# Mutating a minibinder against a bacterial response regulator

The target is a bacterial two-component system response regulator, or possibly one domain of it.

Target sequence: MNNKSMIILIADDDAEDRMLLKEALEETRLKNALQFVENGEELIDYLHNRGKFTDKDKYPLPGLILLDLNMPKKDGREALKEIKEDPHLRLIPVVILTTSKAEEDILKTYDLGVSSFITKPVTFASLVDMMKTLSTYWFELVQLPKM

Starting binder: MRDDRERELEELEEDLSRILRVLAEKGGLDPEERRFLEQMRDIFFSVSEFLDPEPKDVFIIIFVVHLLAQIKRMRRERR

Backbone model:
């Protein structure tokens, strides 16, 4: 049952990525599933409805965050820590978009409560594992009472 | 019911195909990058009927975002 599309918030500083994704989704049922922020400062502002994100109807709280740690202005690690320290925001699953094992190892060492990592070229096994993880996580989110 | 589920799966797969076509065309993909997208599409289609129906929209979006990230990685490593 699809009651209302969950919002996925993508923190990515590449304007071409954002435009390409928007164009790709434009004529699909998924066109309104994504929201974007360009850096860690905007990520935190979005989640608290501050700055240019004050309209809560236009910028609803996401059900999933895809986070690129290599963003300017606010360190993605700093933003992640703020999210996990907030009792309302820490419930939102975060998937890290990283390109190195070193970054993954650092995040695990700091115990930042990250839901998943995408760190290697996609293989069948890694994609299946990611889909199983997200399926389990998504099912639990749908069954939780809204806060 | 079951007919609704089959229709939703077909629509989702059509959405994926449209998204990948736009990525290939607007992303300026070279032949190796296009083959990568085709391989990943085939993997998605081969497992899509076994996925729980509720998270398929989320899977599509995560899958597409992941594919775009991997294309950018391939470009950095090959250029």
């Amino acid at each position: 049952m699809n009651n209302k599309s969950m919002i996925i918030l993508i923190a990515d500083d590449d304007a071409e990525d954002r435009m390409l994704l928007k164009e790709a989704l434009e004529e699909t049922r998924l066109k309104n599933a994504l929201q974007f922020v360009e850096n860690g400062e905007e990520l935190i502002d979005y989640l608290h409805n501050r700055g240019k994100f004050t309209d809560k109807d236009k910028y609803p709280l996401p059900g999933l965050i895809l986070l690129d740690l290599n963003m300017p202005k606010k360190d993605g690690r700093e933003a992640l820590k703020e999210i996990k320290e907030d009792p309302h925001l820490r419930l939102i699953p975060v998937v890290i978009l990283t390109t190195s094992k070193a970054e993954e190892d650092i995040l695990k060492t700091y115990d930042l409560g990250v839901s998943s990592f995408i760190t290697k070229p996609v293989t069948f096994a890694s994609l299946v594992d990611m889909m199983k993880t997200l399926s389990t996580y998504w099912f639990e989110l749908v069954q939780l009472p809204k806060m | 019911m079951r007919d609704d589920r089959e229709r939703e799966l077909e629509e989702l797969e059509e959405d994926l195909s449209r998204i990948l076509r736009v990525l290939a065309e607007k992303g300026g993909l070279d032949p190796e990058e296009r083959r990568f997208l085709e391989q990943m599409r085939d993997i998605f289609f081969s497992v899509s009927e076994f996925l729980d129906p509720e998270p398929k929209d989320v899977f599509i979006i995560i899958f597409v975002v992941h594919l775009l990230a991997q294309i950018k990685r391939m470009r950095r490593e090959r250029r």

All structures and binding changes described here are computed predictions, not experimental observations.

## E11L and G28K

Binder E11, in helix 1, forms a salt bridge with target R29, while loop residue G28 makes no lasting contact. What do E11L and G28K do together?

Prediction: This candidate is less likely to bind than the start, and the model cannot place it reliably. Losing the charge pair or the flexible glycine could be responsible.

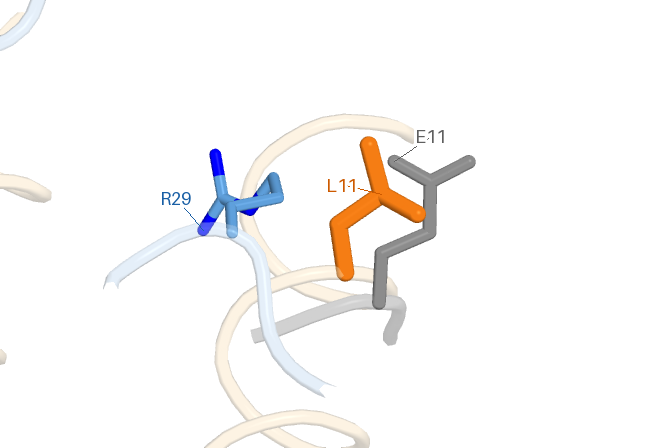
E11L near target R29, with the old side chain gray, the new one orange and target residues blue. Here and below, any dashes link polar atoms that lie close in one sampled model; the text counts only contacts that most of the models share.

## E54K

Binder loop residue E54 only grazes target M1. Does reversing its charge with E54K matter?

Prediction: The mutation is predicted to boost binding and is kept in the working design. K54 has no stable partner, and binder E11 loses its salt bridge, so the contacts do not explain the gain.

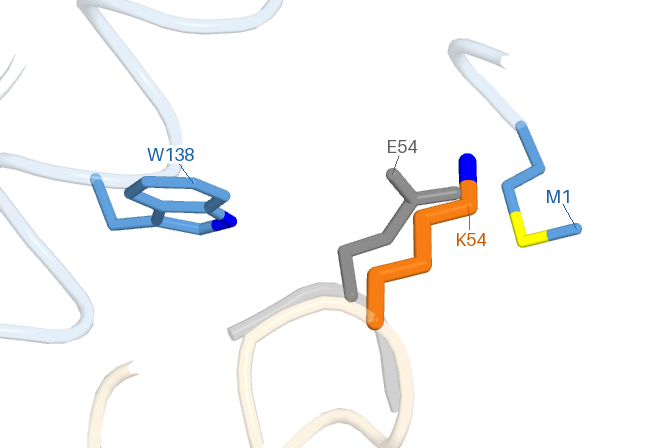
E54K with target M1 and W138.

## I19V, I62L and V65L

Binder I19 lies against target A24, L25 and T28. In helix 3, I62 meets target L64, L66, M130 and L134, and V65 meets target L21, L66 and L97. How do I19V, I62L and V65L fare?

Prediction: Modelled binding is about the same, and none is kept. Each position holds only some of its partners, with V19 reaching just target A24. All three remain hydrophobic, which may explain the tolerance.

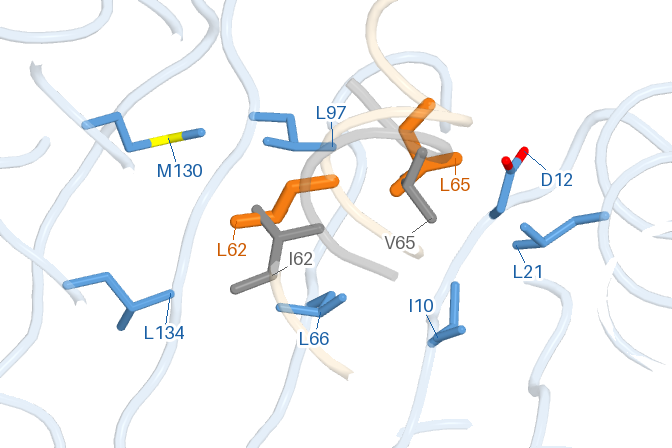
I62L and V65L among target L21, L66, L97, M130 and L134.

## V65L

What happens with V65L alone, where the binder's valine touches target L21, L66 and L97?

Prediction: By the model, binding becomes less likely. L65 retains only target L21, which binder L68 loses. Leucine may fit poorly here unless other residues change with it, as in the previous candidate.

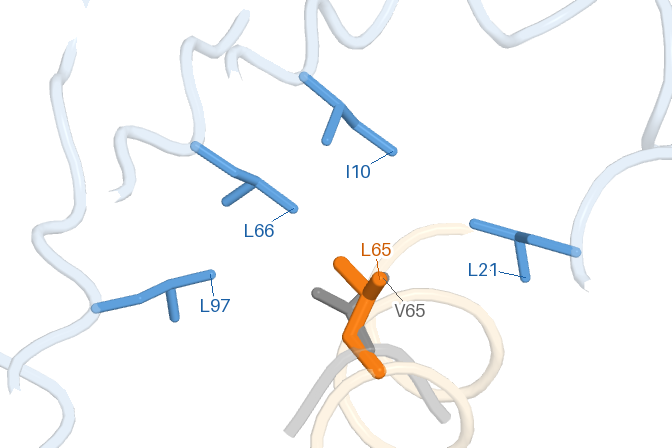
V65L with target I10, L21, L66 and L97.

## I19M, P55M and R73E

Binder I19 contacts target A24, L25 and T28, loop residue P55 rests on target W138, and R73 hydrogen-bonds to the backbone of target T99. What follows from I19M, P55M and R73E?

Prediction: The candidate is more likely to bind, by the model, and becomes the working design. M19 keeps the same partners, M55 reaches target L134, S135 and W138, and E73 only brushes T99. Flexible methionines may cover the hydrophobic surface better, though the three effects are not separated here.

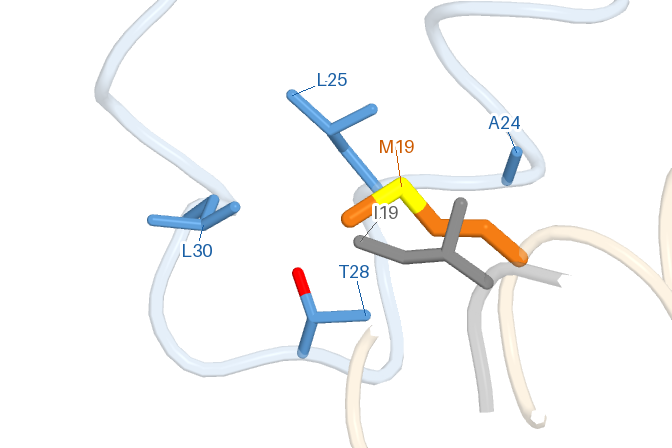
I19M with target A24, L25, T28 and L30.

## F50M and D57N

Binder F50, in helix 2, has no regular partner, while D57 pairs with target R29 and leans on L30. How does the model judge F50M with D57N?

Prediction: The pair is predicted to diminish binding. M50 skims target K132, and N57 keeps L30 without the salt bridge. Binder M40 also leaves target V122. Neither mutation can be blamed separately.

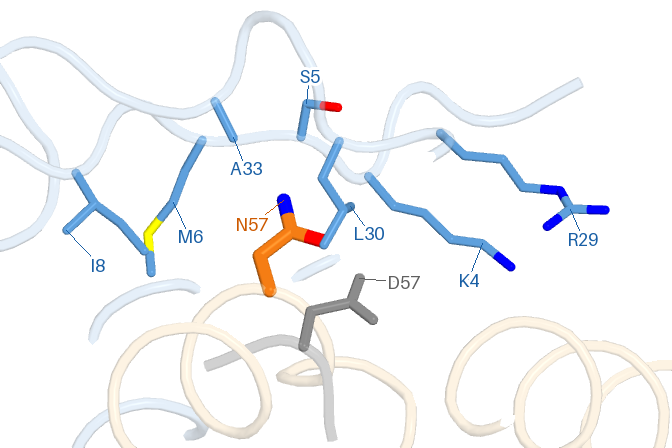
D57N with nearby target residues, including R29 and L30.

## M19L

Binder M19 sits against A24, L25 and T28, around the end of a target helix. What does M19L change?

Prediction: Leucine makes binding less likely in the model. It touches the same residues, but binder D15 loses target T28 and binder V22 trades target E23 for E27. Unbranched methionine may let helix 1 settle more comfortably.

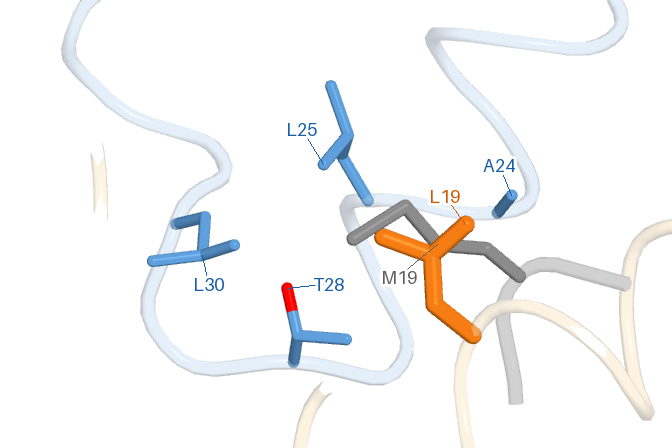
M19L with target A24, L25, T28 and L30.

## V58I

Binder V58, early in helix 3, touches target M6 and I8. What comes of adding a carbon with V58I?

Prediction: Expected binding is essentially unchanged, so valine stays. I58 keeps target M6 and exchanges I8 for W138, plausibly an even hydrophobic trade.

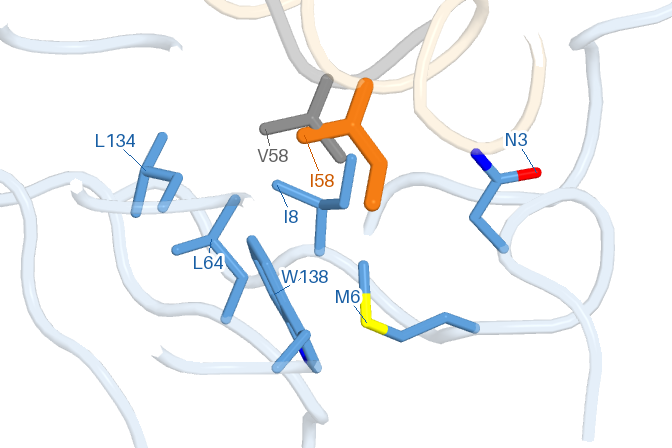
V58I among target residues including M6, I8 and W138.

## D15S

Binder D15 nestles against target T28 and R29, forming a salt bridge with the arginine. What is the effect of D15S?

Prediction: This mutation is predicted to diminish binding. S15 makes only glancing contact with target T28, probably because serine lacks both the reach and the charge to engage R29.

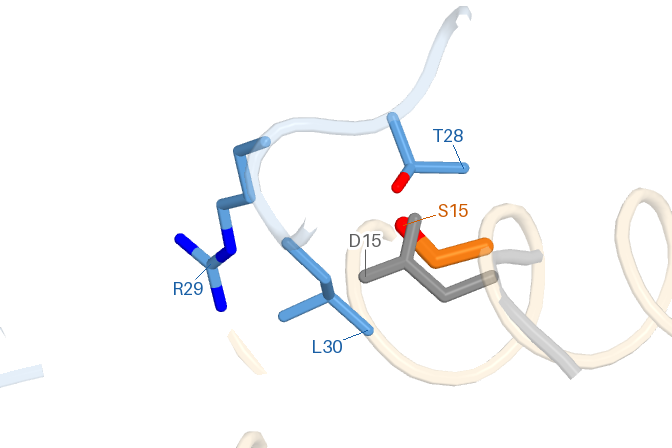
D15S with target T28, R29 and L30.

## L68K and E73H

In helix 3, binder L68 contacts target D17 and L21, and E73 just reaches target T99. How do L68K and E73H compare?

Prediction: The candidate is about as likely to bind, by the model, and is set aside. K68 forms a salt bridge with target D17 and touches L20, while H73 hydrogen-bonds to target T99. These polar gains may merely offset the lost L21 contact and the cost of shedding water.

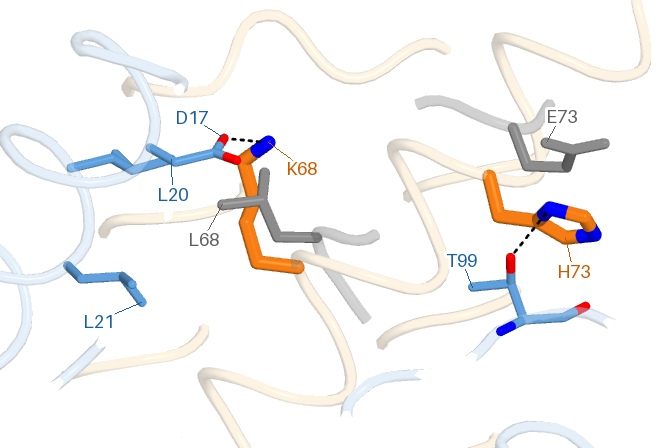
L68K and E73H with target D17, L20, L21 and T99.

## R18E, L51G and L68F

Binder R18 touches target E27, loop residue L51 covers target M131, and L68 meets target D17 and L21. Where do R18E, L51G and L68F lead?

Prediction: Together they diminish modelled binding. E18 lies against target E27 and T28, G51 loses its contact, and F68 shifts from target L21 to L20. Neighbouring acids, lost hydrophobic cover and the bulky ring are all possible causes.

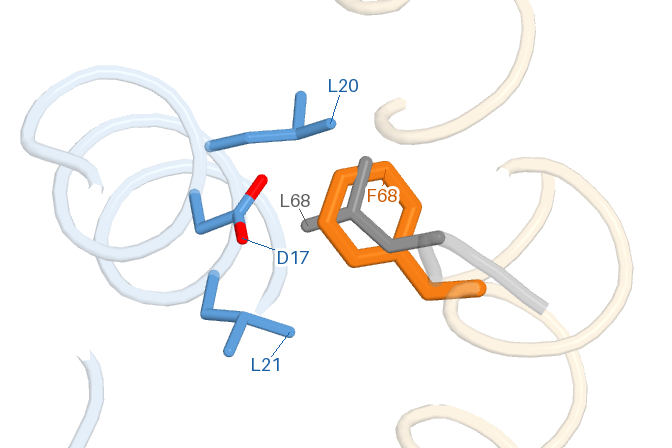
L68F with target D17, L20 and L21.

## I61F and K72R

Binder I61 fits against target I8, L30 and L34, while K72 forms salt bridges with target D14 and D17. What about I61F with K72R?

Prediction: The model finds this candidate far less likely to bind. F61 reaches target I8, I10, L21, L34 and L66, but binder M19 loses target L25 and binder I62 loses target L66. R72 pairs with target D17 and D68. The ring may crowd its neighbours, although the altered salt bridges could also contribute.

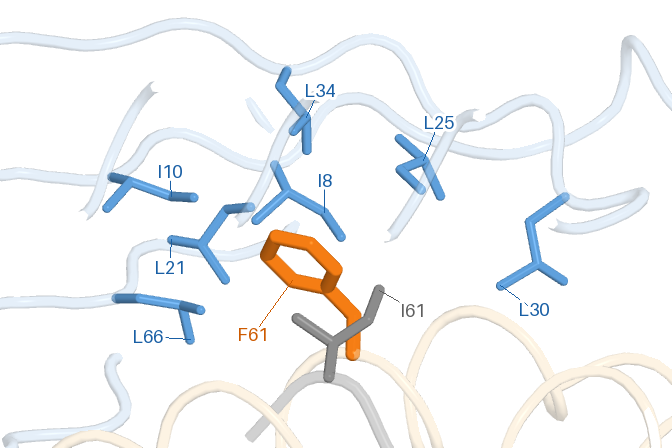
I61F among target I8, I10, L21, L25, L34 and L66.

## I43L

Binder I43, in helix 2, is in marginal contact with target L127. Does I43L make a difference?

Prediction: Computed binding holds level, and isoleucine remains. L43 and binder F63 gain target F124, while binder M40, L51 and I62 each lose a hydrophobic contact. The changes seem to cancel.

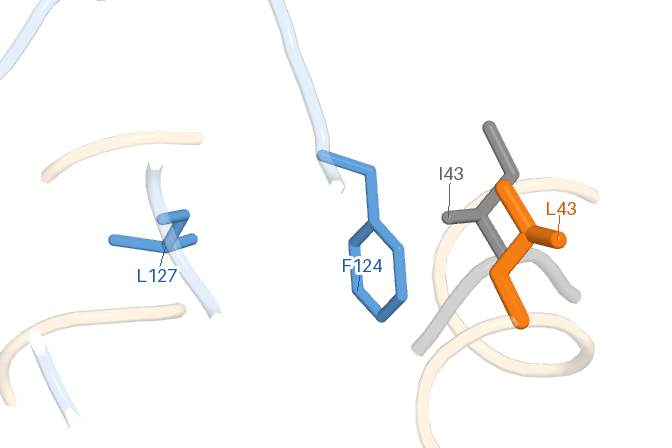
I43L with target F124 and L127.

## L23D and V47L

Binder L23 lightly touches target L20 and A24, and V47 rests on target F124. What results from L23D and V47L?

Prediction: A large drop in binding is predicted, with no dependable placement of the binder. Aspartate may be costly beside a nonpolar patch, or leucine too large against F124, but there are no reliable contacts to confirm either idea.

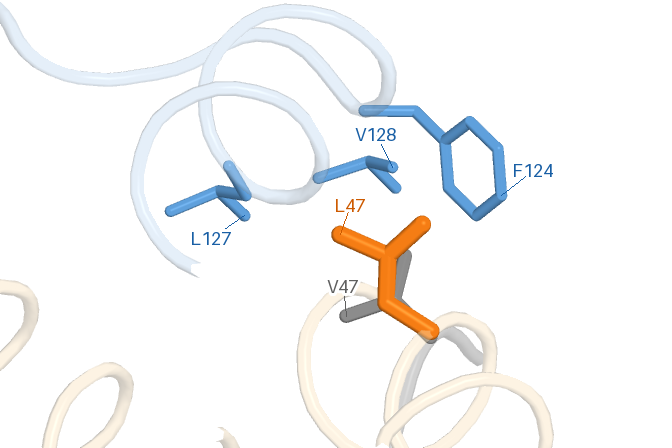
V47L overlaid on the working design's pose, with target F124, L127 and V128.

## L23Y, G27D and L68E

Binder L23 grazes target L20 and A24, G27 also brushes L20, and L68 contacts target D17 and L21. How does the binder respond to L23Y, G27D and L68E?

Prediction: It is much less likely to bind, by the model, and its position on the target is uncertain. New acids near target L20 and D17 could bring burial costs and repulsion, and tyrosine may not fit.

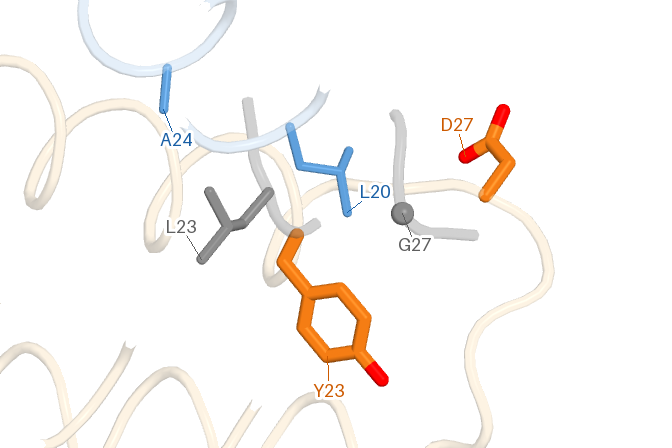
L23Y and G27D overlaid on the working design's pose, with target L20 and A24.

## G27M and D57G

Binder G27 scarcely reaches target L20, while D57 pairs with target R29 and touches L30. What do G27M and D57G bring?

Prediction: They are predicted to boost binding, and both enter the working design. M27 settles on target L20. G57 only skims target L30 and N32, but binder D15 now contacts L30 and hydrogen-bonds to the R29 backbone. Added hydrophobic cover, more room for this target loop, or both may account for the gain.

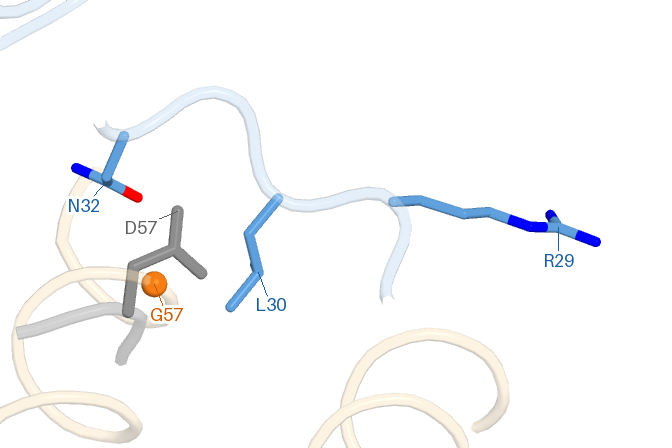
D57G with target R29, L30 and N32.

## R18K

Binder R18 lies on target E27, close to the like charge of target R29. What does R18K do?

Prediction: The model shows no appreciable change in binding, so arginine stays. K18 adds contact with target T28 but remains positive beside R29, presumably preserving the electrostatic balance.

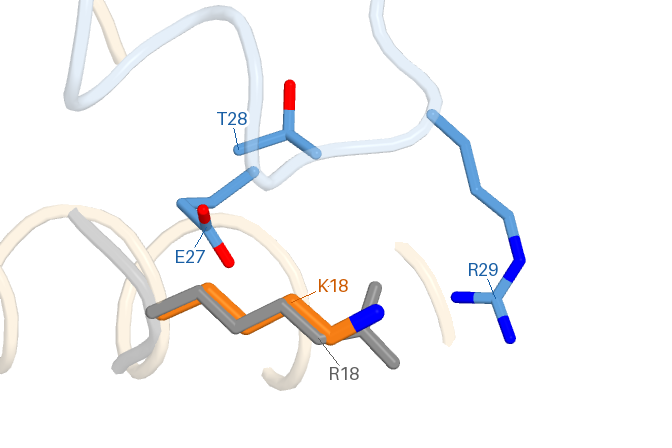
R18K with target E27, T28 and R29.

## M27I, K54M and L68E

Binder M27 covers target L20, K54 has no fixed partner, and L68 spans target D17, L20 and L21. How do M27I, K54M and L68E fare?

Prediction: Binding is predicted to diminish sharply. I27 keeps target L20, and M54 grazes target K4. E68 holds target L20 but loses L21 and brings negative charge close to D17. That repulsion is a likely cause, though L68E is never tested alone.

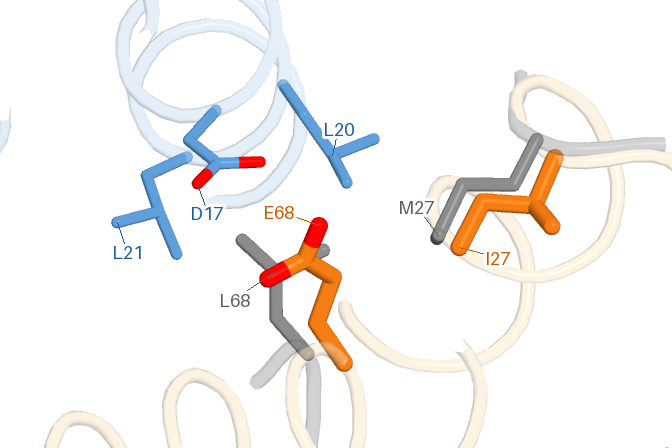
L68E and M27I with target D17, L20 and L21.

## What does this target want from a binder?

The best design carries I19M, G27M, E54K, P55M, D57G and R73E. By the model, it is far more likely to bind than the start, and its interface is predicted with confidence.

Its sequence: MRDDRERELEELEEDLSRMLRVLAEKMGLDPEERRFLEQMRDIFFSVSEFLDPKMKGVFIIIFVVHLLAQIKEMRRERR

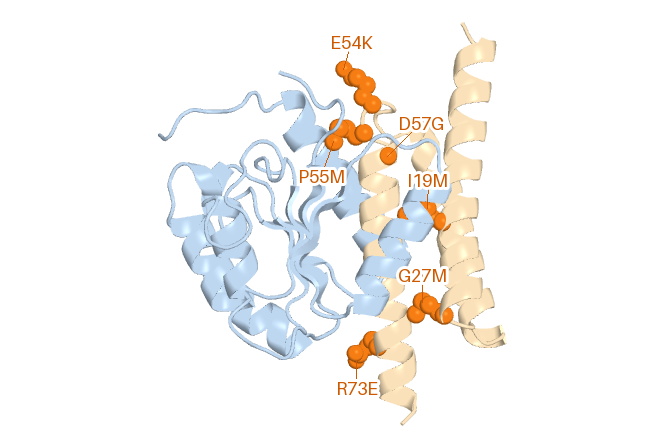
The whole final complex, with the target pale blue, the binder pale orange and side chains that differ from the start as orange spheres.

The predictions favor a hydrophobic centre on helix 3, where binder I61, I62 and V65 meet target strand residues I8, L34, L64, L66 and L97. Modest branched side chains appear to suit it. Binder F44, V47, L51 and F59 gather around target M131, and M55 extends the cover to target W138 and F139.

Along the target helix bearing L20 and A24, the model favors nonpolar residues at binder positions 19, 23, 27 and 68, with methionine preferred to leucine at 19. Lysine at 68 is tolerated alongside E73H. At the polar edges, binder D15 is preferred to serine beside target R29, and binder K72 pairs with target D14 and D17. Lysine is also favored over glutamate at binder position 54, despite lacking a steady contact.

The predictions argue against M19L, D15S and V65L as single mutations. They also suggest avoiding acids near target D17 and L20, and an aromatic ring at binder position 61. These accompany the largest predicted losses, though always in combination with other mutations.